Designing an antibody Fv against a Sulfurospirillum periplasmic protein

The target is a periplasmic protein from Sulfurospirillum: MMIRIFLSLIMALSAYSAQKSQDIEIPRTAYKDIYKYYLLEVGKQATVNYVVLRRQSFDTILYIKAEINCPSRYFRQIGYNAKSARNIPANNLTEWYQPAIGTIESDIVSYVCR

The starting binder, with heavy (HC) and light (LC) chains each numbered sequentially: VH: EVQLVQSGAEVKKPGSSVKVSCKASGYTFTDYFISWVRQAPGQGLEWMGVIDPKDGGTNYAQKFQGRVTITADESTSTAYMELSSLRSEDTAVYYCARLSAVRRKGSIYWGQGTLVTVSS VL: NFMLTQPHSVSESPGKTVTISCTRSSGSILDTKVQWYQQRPGSAPTTVIYEDDKRSSGVPDRFSGSIDSSSNSASLTISGLKTEDEADYYCQSSDSSLGSLVFGGGTKLTVL

In silico complex, binder last:
Amino acid sequence: MMIRIFLSLIMALSAYSAQKSQDIEIPRTAYKDIYKYYLLEVGKQATVNYVVLRRQSFDTILYIKAEINCPSRYFRQIGYNAKSARNIPANNLTEWYQPAIGTIESDIVSYVCR
Amino acid sequence: EVQLVQSGAEVKKPGSSVKVSCKASGYTFTDYFISWVRQAPGQGLEWMGVIDPKDGGTNYAQKFQGRVTITADESTSTAYMELSSLRSEDTAVYYCARLSAVRRKGSIYWGQGTLVTVSS
Amino acid sequence: NFMLTQPHSVSESPGKTVTISCTRSSGSILDTKVQWYQQRPGSAPTTVIYEDDKRSSGVPDRFSGSIDSSSNSASLTISGLKTEDEADYYCQSSDSSLGSLVFGGGTKLTVL
Repeated sequence: MMIRIFLSLIMALSAYSAQKSQDIEIPRTAYKDIYKYYLLEVGKQATVNYVVLRRQSFDTILYIKAEINCPSRYFRQIGYNAKSARNIPANNLTEWYQPAIGTIESDIVSYVCR
Repeated sequence: EVQLVQSGAEVKKPGSSVKVSCKASGYTFTDYFISWVRQAPGQGLEWMGVIDPKDGGTNYAQKFQGRVTITADESTSTAYMELSSLRSEDTAVYYCARLSAVRRKGSIYWGQGTLVTVSS
Repeated sequence: NFMLTQPHSVSESPGKTVTISCTRSSGSILDTKVQWYQQRPGSAPTTVIYEDDKRSSGVPDRFSGSIDSSSNSASLTISGLKTEDEADYYCQSSDSSLGSLVFGGGTKLTVL
């Protein structure tokens, strides 16, 4: 059970993992608006970080999937969903670009790649 | 209990500015967003913008971008809307409203309205 | 962005039931919550329904709100109509992409 804590931990952590997402507000650098952005998930494969964010306004939530290449500081959007962080379609796929300093996308890159 | 009390009616000349106040009571001022909405005579409700009193963040309707400024003063629990470069089509009743928020749920409460008349 | 479409006017007799529709033109009515406001002539709007189906404090239970995802619409239903219900009614939702409020054009309810 204790060494199978890794396997039992994976099975138990799979139950926990339905709950383990980070919920950290992305610090903003340049200006205030009504939106607050929270990092919910981050995964990494090679140089690319796969992120899920929650954008929160006064009465709305939007879940956003994006990708970040930290060495280049490139960002691209994949899509968004108003209802679920788990089922985010590729409905806003953009090209890779380097966000301008002071934008939310630049702040997200800085936080994720710190 | 929740009350939004607005400043009194104003008569303005074209090209001037107006600043309307909205004093909130009966709740924690920074828990809820304040929106400004206007209604021209015989017309529907037109959204102008919104503020988060907690940090001063704003968003404005495109139509008013560059002419409207919304502010909030935590120490007096008062929101303000200033509209510049007034024209006759800006004649309307101006309302503040406290919104329900993901941060804090609740009903929407309206101020009593402030008539702004723009005439030469 | 999207529009919320309401009938311009509706009328019904005292004691009867009326339903006022609010149809969203694009995107889903389920994306954000719908509010309903009552406005009597010369008065500020007051909230009758918030968050789709919740009555504001002091609003009688003959007022109800509902959502129909298949027609992409919200509805305000007023049963047991009274002459005091004669007013303009506005639905309101939000555009999550613009961070804005969206109002319907309003419905004048006449109680005959």

All structures and binding outcomes here are computed predictions, not experimental measurements.

Trial 1. In which direction do methionine in place of HC Leu99 and threonine in place of LC Ser100 push binding?

Result: Downward, the prediction says, so the starting design stays. HC Leu99 rests against target Phe58, whereas methionine finds no steady partner. LC position 100 only grazes Phe58 either way, so the lost hydrophobic packing is the likelier cause.

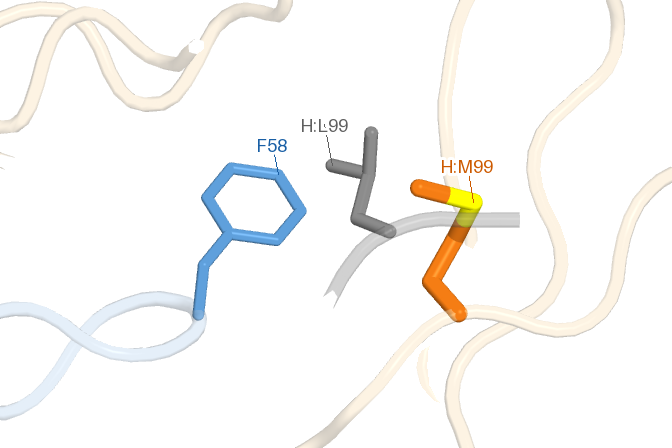
Methionine in place of HC Leu99 near target Phe58, with the old side chain gray, the new one orange and the target blue. In every panel, a dashed line is a polar contact in that particular model; the discussion ignores those that don't recur across predictions.

Trial 2. True or false: with tyrosine in place of HC Asp52 and serine in place of HC Asp55, the binder no longer matches the starting design.

Result: False; predicted binding improves, making this the best design so far. Both aspartates give up salt bridges to target Lys36. The tyrosine lies against target Tyr31 and Ile34, while the serine touches Tyr31 and hydrogen-bonds to the target's Asp33 backbone. This patch seems to reward packing and backbone bonding over charge pairing.

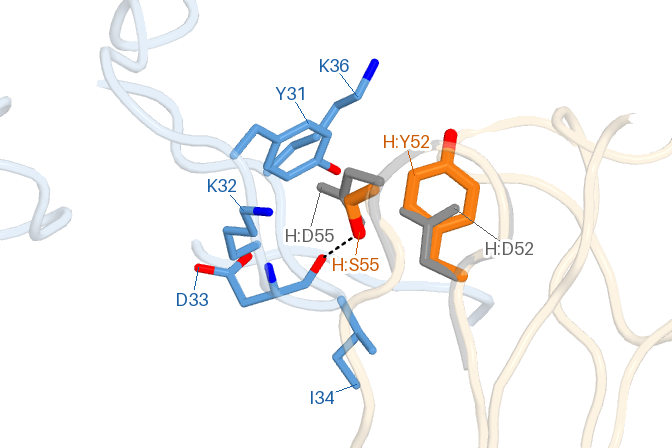
HC Tyr52 and Ser55 near target Tyr31, Asp33, Ile34 and Lys36, with the old binder laid onto the new pose.

Trial 3. Do glutamate in place of HC Ser55 and arginine in place of LC Ser100 undermine the best design so far?

Result: Yes, predicted binding falls sharply. Glutamate still touches target Tyr31 but drops the Asp33 bond, and arginine finds no lasting contact. LC Ser96 also loses a hydrogen bond to the target's Ile61 backbone. Neither mutation can be blamed alone.

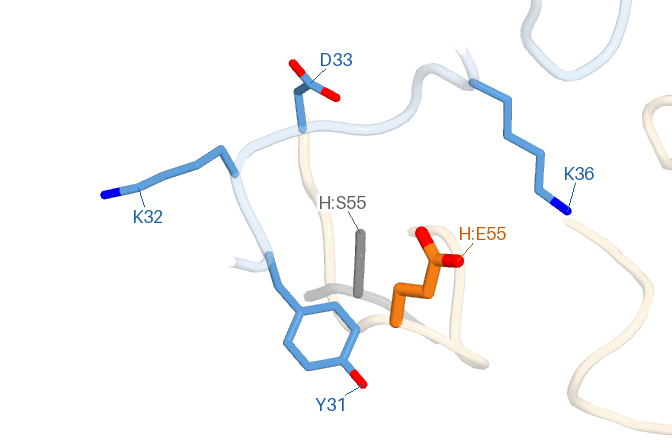
Glutamate in place of HC Ser55, near target Tyr31 and Asp33.

Trial 4. True or false: phenylalanine in place of HC Ser55, arginine in place of HC Thr58 and valine in place of HC Ala101 strengthen binding.

Result: False; predicted binding gets much weaker. The serine bonds to target Asp33, while the threonine and alanine skim target Ile34 and Phe58, respectively. All three replacements are bulkier, but the variant cannot be placed reliably, so crowding is only a guess.

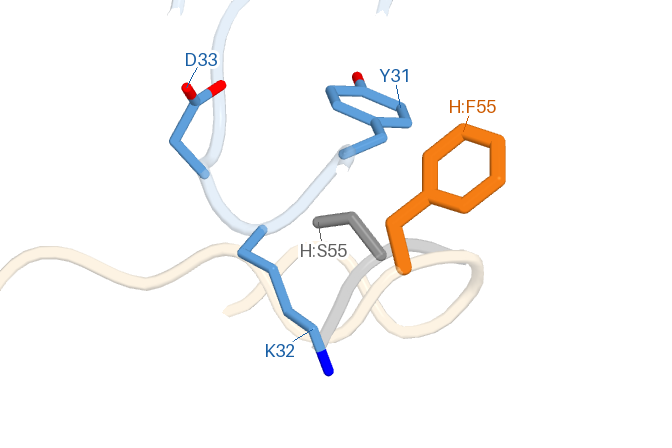
Phenylalanine in place of HC Ser55, overlaid on the earlier pose near target Tyr31 and Asp33.

Trial 5. Tell me whether the variant with asparagine in place of LC Asp95 and aspartate in place of LC Ser97 gains or loses affinity.

Result: It loses much of its predicted affinity. LC position 95 stays marginal beside target Thr60. LC Ser97 touches target Tyr80 and bonds through its backbone to target Arg55; aspartate only brushes them, and the bond to target Ile61 also goes. A carboxylate, costly to strip of water, may suit this aromatic neighbor poorly.

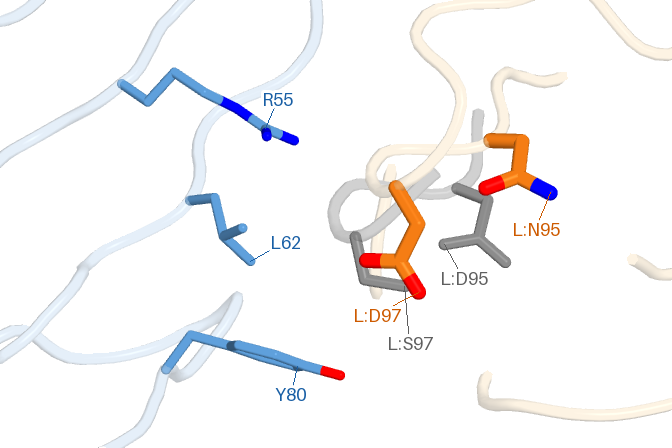
The mutations to LC Asn95 and Asp97, with target Arg55, Leu62 and Tyr80.

Trial 6. In which direction do aspartate in place of HC Ser55 and glycine in place of HC Ser100 push binding?

Result: Steeply downward, as modelled. Aspartate regains the salt bridge to target Lys36, but the two serines' hydrogen bonds to the target backbone at Asp33 and Phe58 disappear, as does the Ile61 bond. Glycine may also loosen its loop.

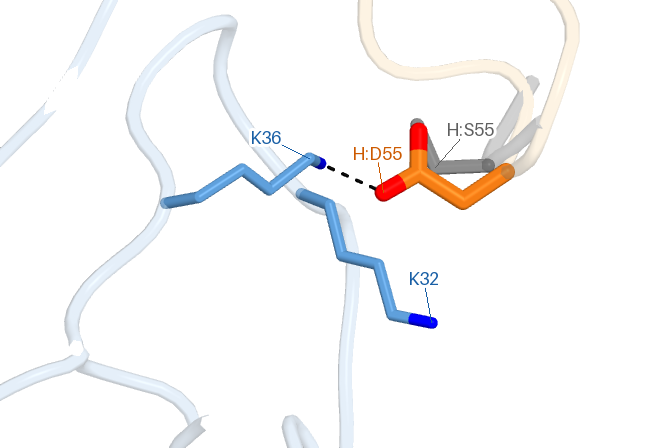
Aspartate in place of HC Ser55 near target Lys32 and Lys36, with the old binder laid onto the new pose.

Trial 7. True or false: with glycine in place of LC Asp31 and arginine in place of LC Leu98, the binder falls behind the best design so far.

Result: True, it is predicted to bind far less well. The aspartate sits against target Ala82, and the leucine just reaches target Tyr35. No dependable structure emerges for the variant, so contacts cannot explain the drop.

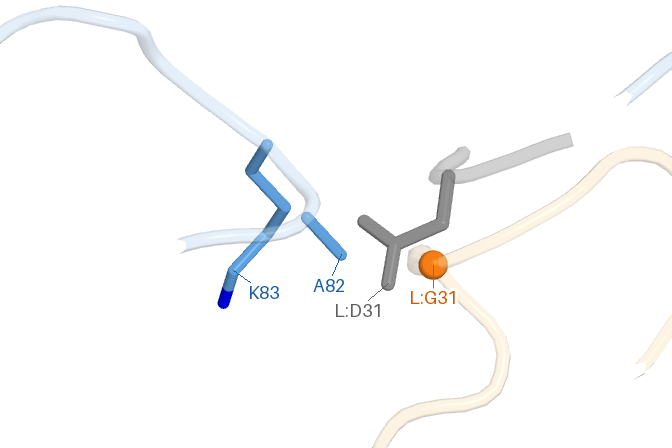
Glycine in place of LC Asp31, near target Ala82 and Lys83.

Trial 8. Do tryptophan in place of HC Ser55 and isoleucine in place of HC Ser100 undermine what the binder already does well?

Result: No, predicted binding roughly keeps pace, though the mutations are not carried forward. Tryptophan preserves the contacts with target Tyr31 and Asp33 and adds Lys36. Isoleucine trades a bond to the target's Phe58 backbone for packing against Asp59. The bond to target Ile61 goes here too, suggesting it is dispensable.

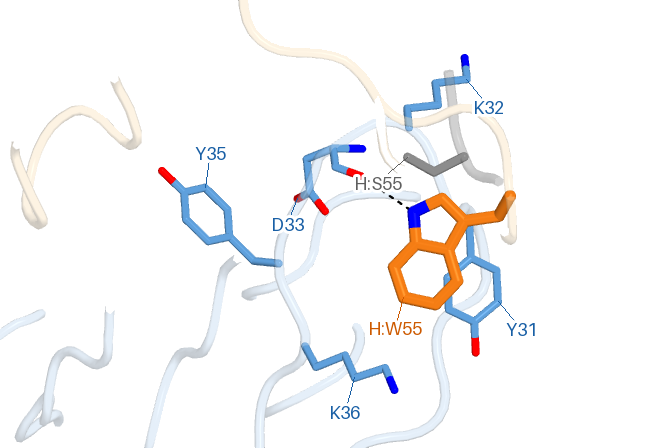
Tryptophan in place of HC Ser55, near target Tyr31, Asp33 and Lys36.

Trial 9. True or false: valine in place of LC Ser97 and threonine in place of LC Ser100 strengthen binding.

Result: True, predicted binding improves, and both join the best design so far. Valine keeps the backbone bond to target Arg55 and the contact with Tyr80, while threonine, like serine, hardly meets target Phe58. The unchanged contacts leave the gain unexplained, though a nonpolar side chain may suit Tyr80 better.

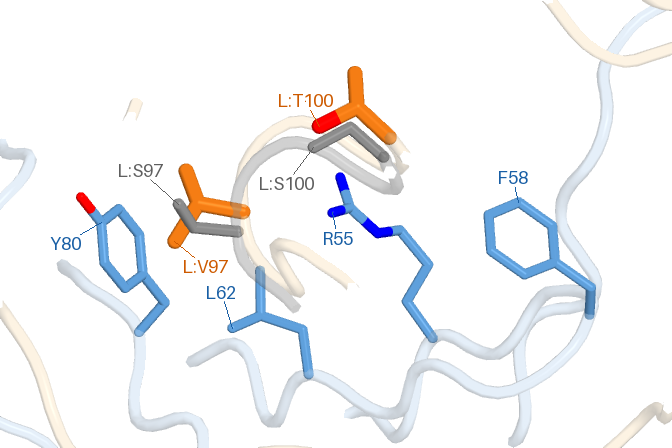
The mutations to LC Val97 and Thr100, with target Arg55, Phe58 and Tyr80.

Trial 10. Tell me whether affinity rises or falls with asparagine in place of HC Ser55, tyrosine in place of HC Ala101 and tryptophan in place of LC Val97.

Result: Predicted affinity falls a long way. The old residues lie against target Tyr31, Phe58 and Tyr80, respectively. Two large rings may overfill the interface, but the variant's placement is too uncertain to tell.

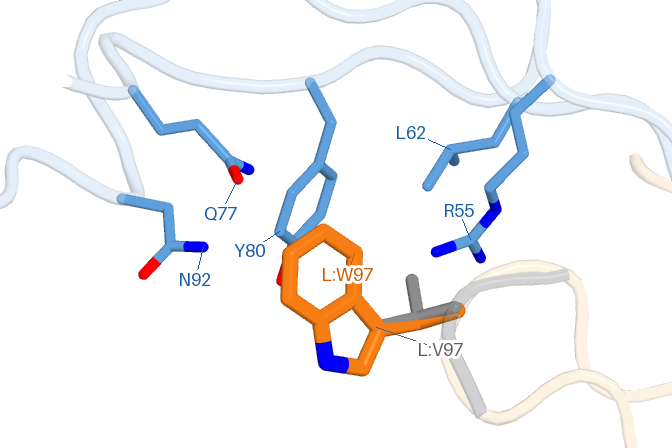
Tryptophan in place of LC Val97, overlaid on the earlier pose near target Arg55, Leu62 and Tyr80.

Trial 11. In which direction do phenylalanine in place of HC Tyr52, tryptophan in place of HC Leu99 and phenylalanine in place of LC Asp95 push binding?

Result: Far downward, by prediction, with no trustworthy complex. The tyrosine covers target Tyr31 and Ile34, the leucine meets Phe58, and the aspartate grazes Thr60. Disturbed packing at Phe58 would fit trial 1, but the cause is not isolated.

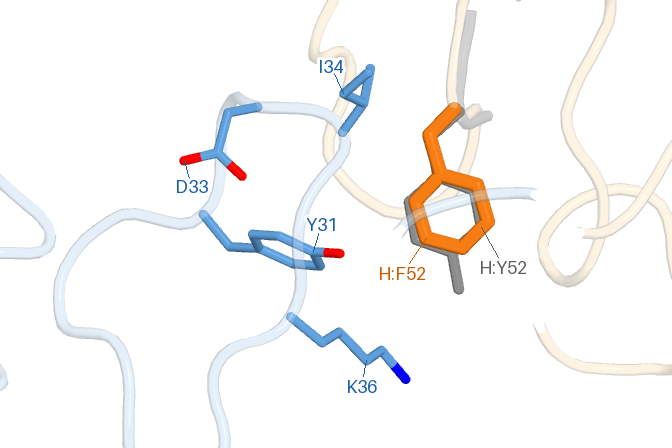
Phenylalanine in place of HC Tyr52, overlaid on the earlier pose near target Tyr31 and Ile34.

Trial 12. True or false: with serine in place of HC Val102 and tryptophan in place of LC Ser96, the binder no longer holds the target as well.

Result: True, predicted binding is much weaker, and the new contacts cannot be assigned. HC Val102 nestles against target Asp59 and Ile61, while LC Ser96 bonds to target Arg55 and Ile61. Lost packing at one site or excess bulk at the other could be responsible.

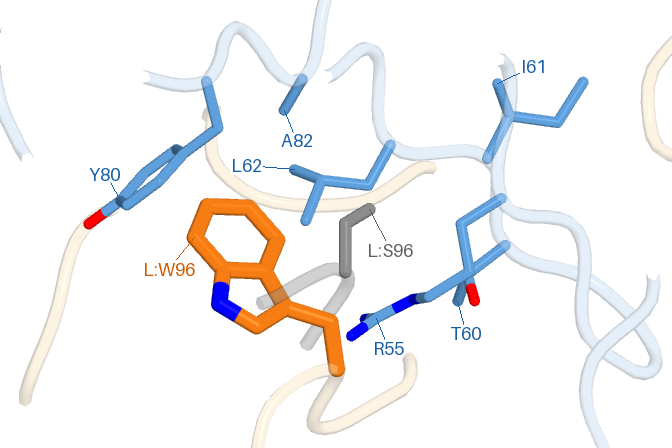
Tryptophan in place of LC Ser96, near target Arg55, Thr60 and Ile61.

Trial 13. Do arginine in place of HC Ser55 and alanine in place of HC Gly57 undermine the best design so far?

Result: Yes, severely, according to the prediction. Arginine pairs with target Glu25 and bonds to the Tyr35 backbone, but abandons Asp33 and approaches the target's like-charged Arg28. Alanine meets target Asp33 and Ile34 more closely than glycine, while HC Tyr52 loses target Tyr31. The new contacts apparently cannot repay these costs.

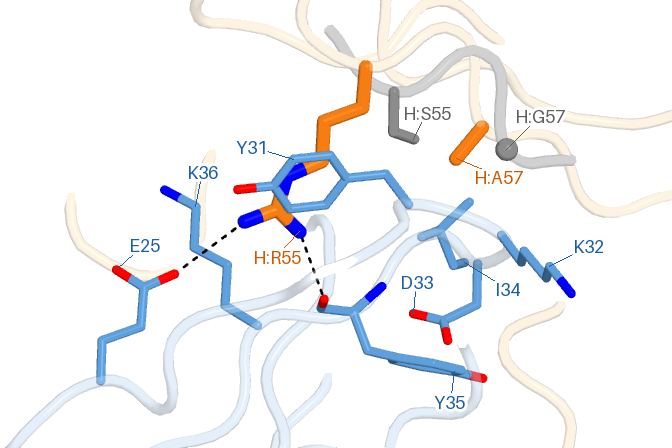
The mutations to HC Arg55 and Ala57, with target Glu25, Tyr31, Asp33 and Ile34.

Trial 14. True or false: histidine in place of HC Thr58 and lysine in place of LC Ser96 strengthen binding.

Result: False; computed binding weakens greatly, with no reliable arrangement on the target. The threonine only skims target Ile34, whereas the serine bonds to Arg55 and Ile61. As in trial 12, LC position 96 may lack room, though neither trial tests it alone.

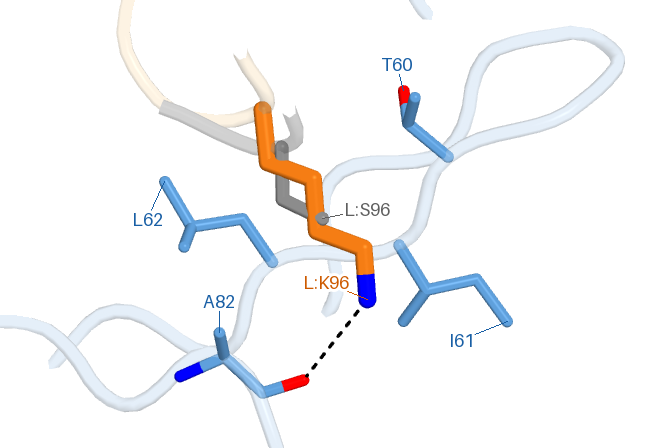
Lysine in place of LC Ser96, near target Thr60, Ile61 and Leu62.

Trial 15. Tell me whether the binder gains or loses affinity with tyrosine in place of HC Phe33 and isoleucine in place of both LC Asp31 and LC Val97.

Result: It gains predicted affinity and becomes the best design so far. Tyrosine keeps the ring's contacts with target Ile34, Ser57 and Phe58 and adds a hydrogen bond to the Ile34 backbone, presumably through its hydroxyl. LC Ile31 extends the contact with target Ala82 to Lys83, LC Ile97 retains target Arg55 and Tyr80, and HC Tyr52 picks up target Lys36. Any of the mutations may contribute.

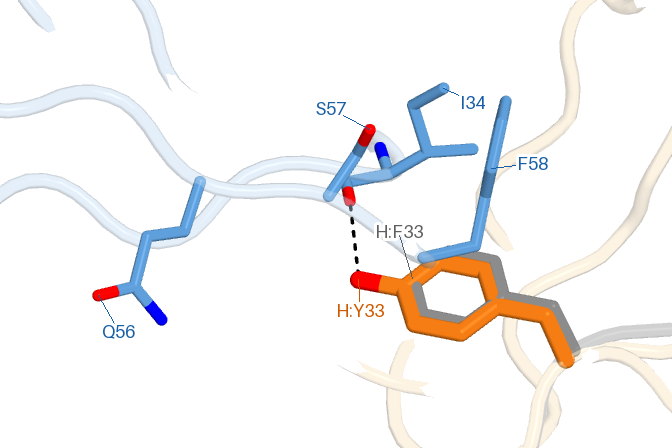
Tyrosine in place of HC Phe33, near target Ile34, Ser57 and Phe58.

Trial 16. In which direction do threonine in place of LC Ser96 and phenylalanine in place of LC Ile97 push binding?

Result: Sharply downward, as computed. Both keep their backbone bonds to target Arg55. Position 96 shifts from target Thr60 to Leu62 and Ala82, and phenylalanine still meets Tyr80. These contacts hardly explain the loss, though added bulk may strain the fit.

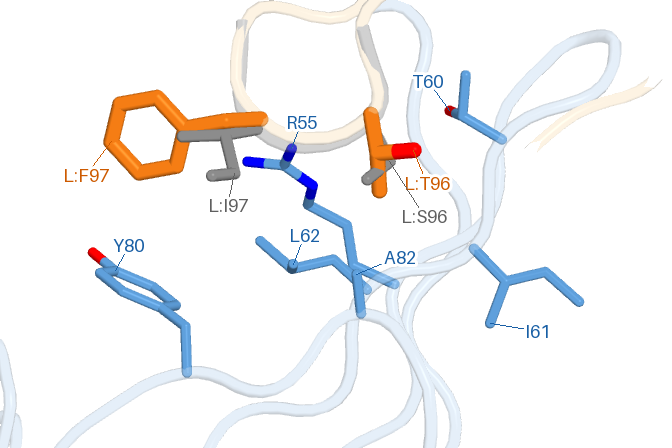
The mutations to LC Thr96 and Phe97, with target Arg55, Thr60, Leu62 and Tyr80.

Trial 17. True or false: with phenylalanine in place of HC Tyr33 and aspartate in place of both HC Tyr52 and HC Ser55, the binder no longer matches the best design so far.

Result: True, predicted binding is far weaker. Restoring the starting HC removes the bonds to the target backbone at Asp33 and Ile34, along with the packing by HC Tyr52. Only HC Asp55 recovers a salt bridge to target Lys36, seemingly a poor exchange.

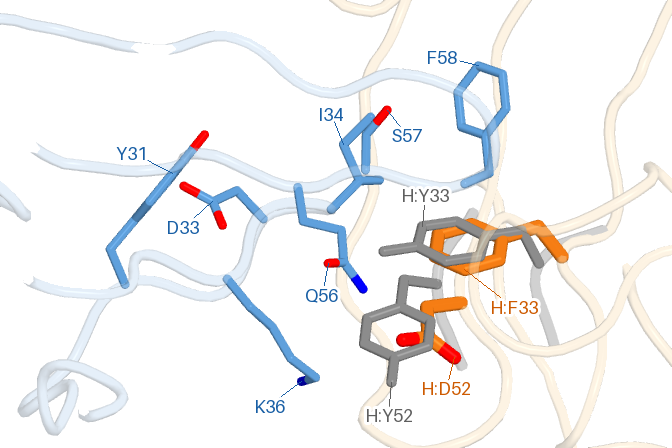
The mutations to HC Phe33 and Asp52, with target Tyr31, Ile34, Lys36 and Phe58.

The best design overall comes from trial 15 and is predicted to bind far better than the start. It carries HC Tyr33, Tyr52 and Ser55 with LC Ile31, Ile97 and Thr100: VH: EVQLVQSGAEVKKPGSSVKVSCKASGYTFTDYYISWVRQAPGQGLEWMGVIYPKSGGTNYAQKFQGRVTITADESTSTAYMELSSLRSEDTAVYYCARLSAVRRKGSIYWGQGTLVTVSS VL: NFMLTQPHSVSESPGKTVTISCTRSSGSILITKVQWYQQRPGSAPTTVIYEDDKRSSGVPDRFSGSIDSSSNSASLTISGLKTEDEADYYCQSSDSILGTLVFGGGTKLTVL

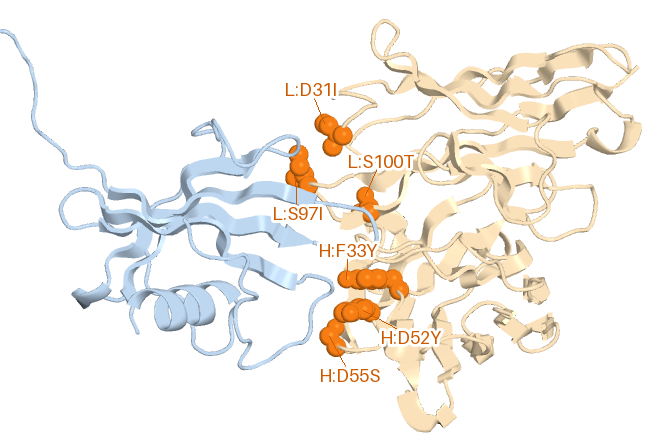
The final complex, with the target pale blue, the binder pale orange and side chains that differ from the start as orange spheres.

The predictions favor packing supported by backbone hydrogen bonds, although every trial combines mutations, so individual preferences are inferred. Around target Tyr31, Asp33 and Ile34, they favor tyrosines at HC 33 and 52 and a residue at HC 55, such as serine, that bonds to the Asp33 backbone. Target Phe58 suits nonpolar neighbors, including HC Val50, HC Leu99 and LC Leu101, while HC Val102 bonds to its backbone and LC Ser94 to target Asp59. Along target Arg55, Tyr80 and Ala82, the favored residues are a small serine at LC 96 and medium, branched, nonpolar side chains at LC 31 and 97.

The predictions argue against trading that packing for salt bridges to target Lys36, placing a charge at HC 55, replacing HC Leu99, enlarging LC Ser96, or putting aspartate or an aromatic ring at LC 97.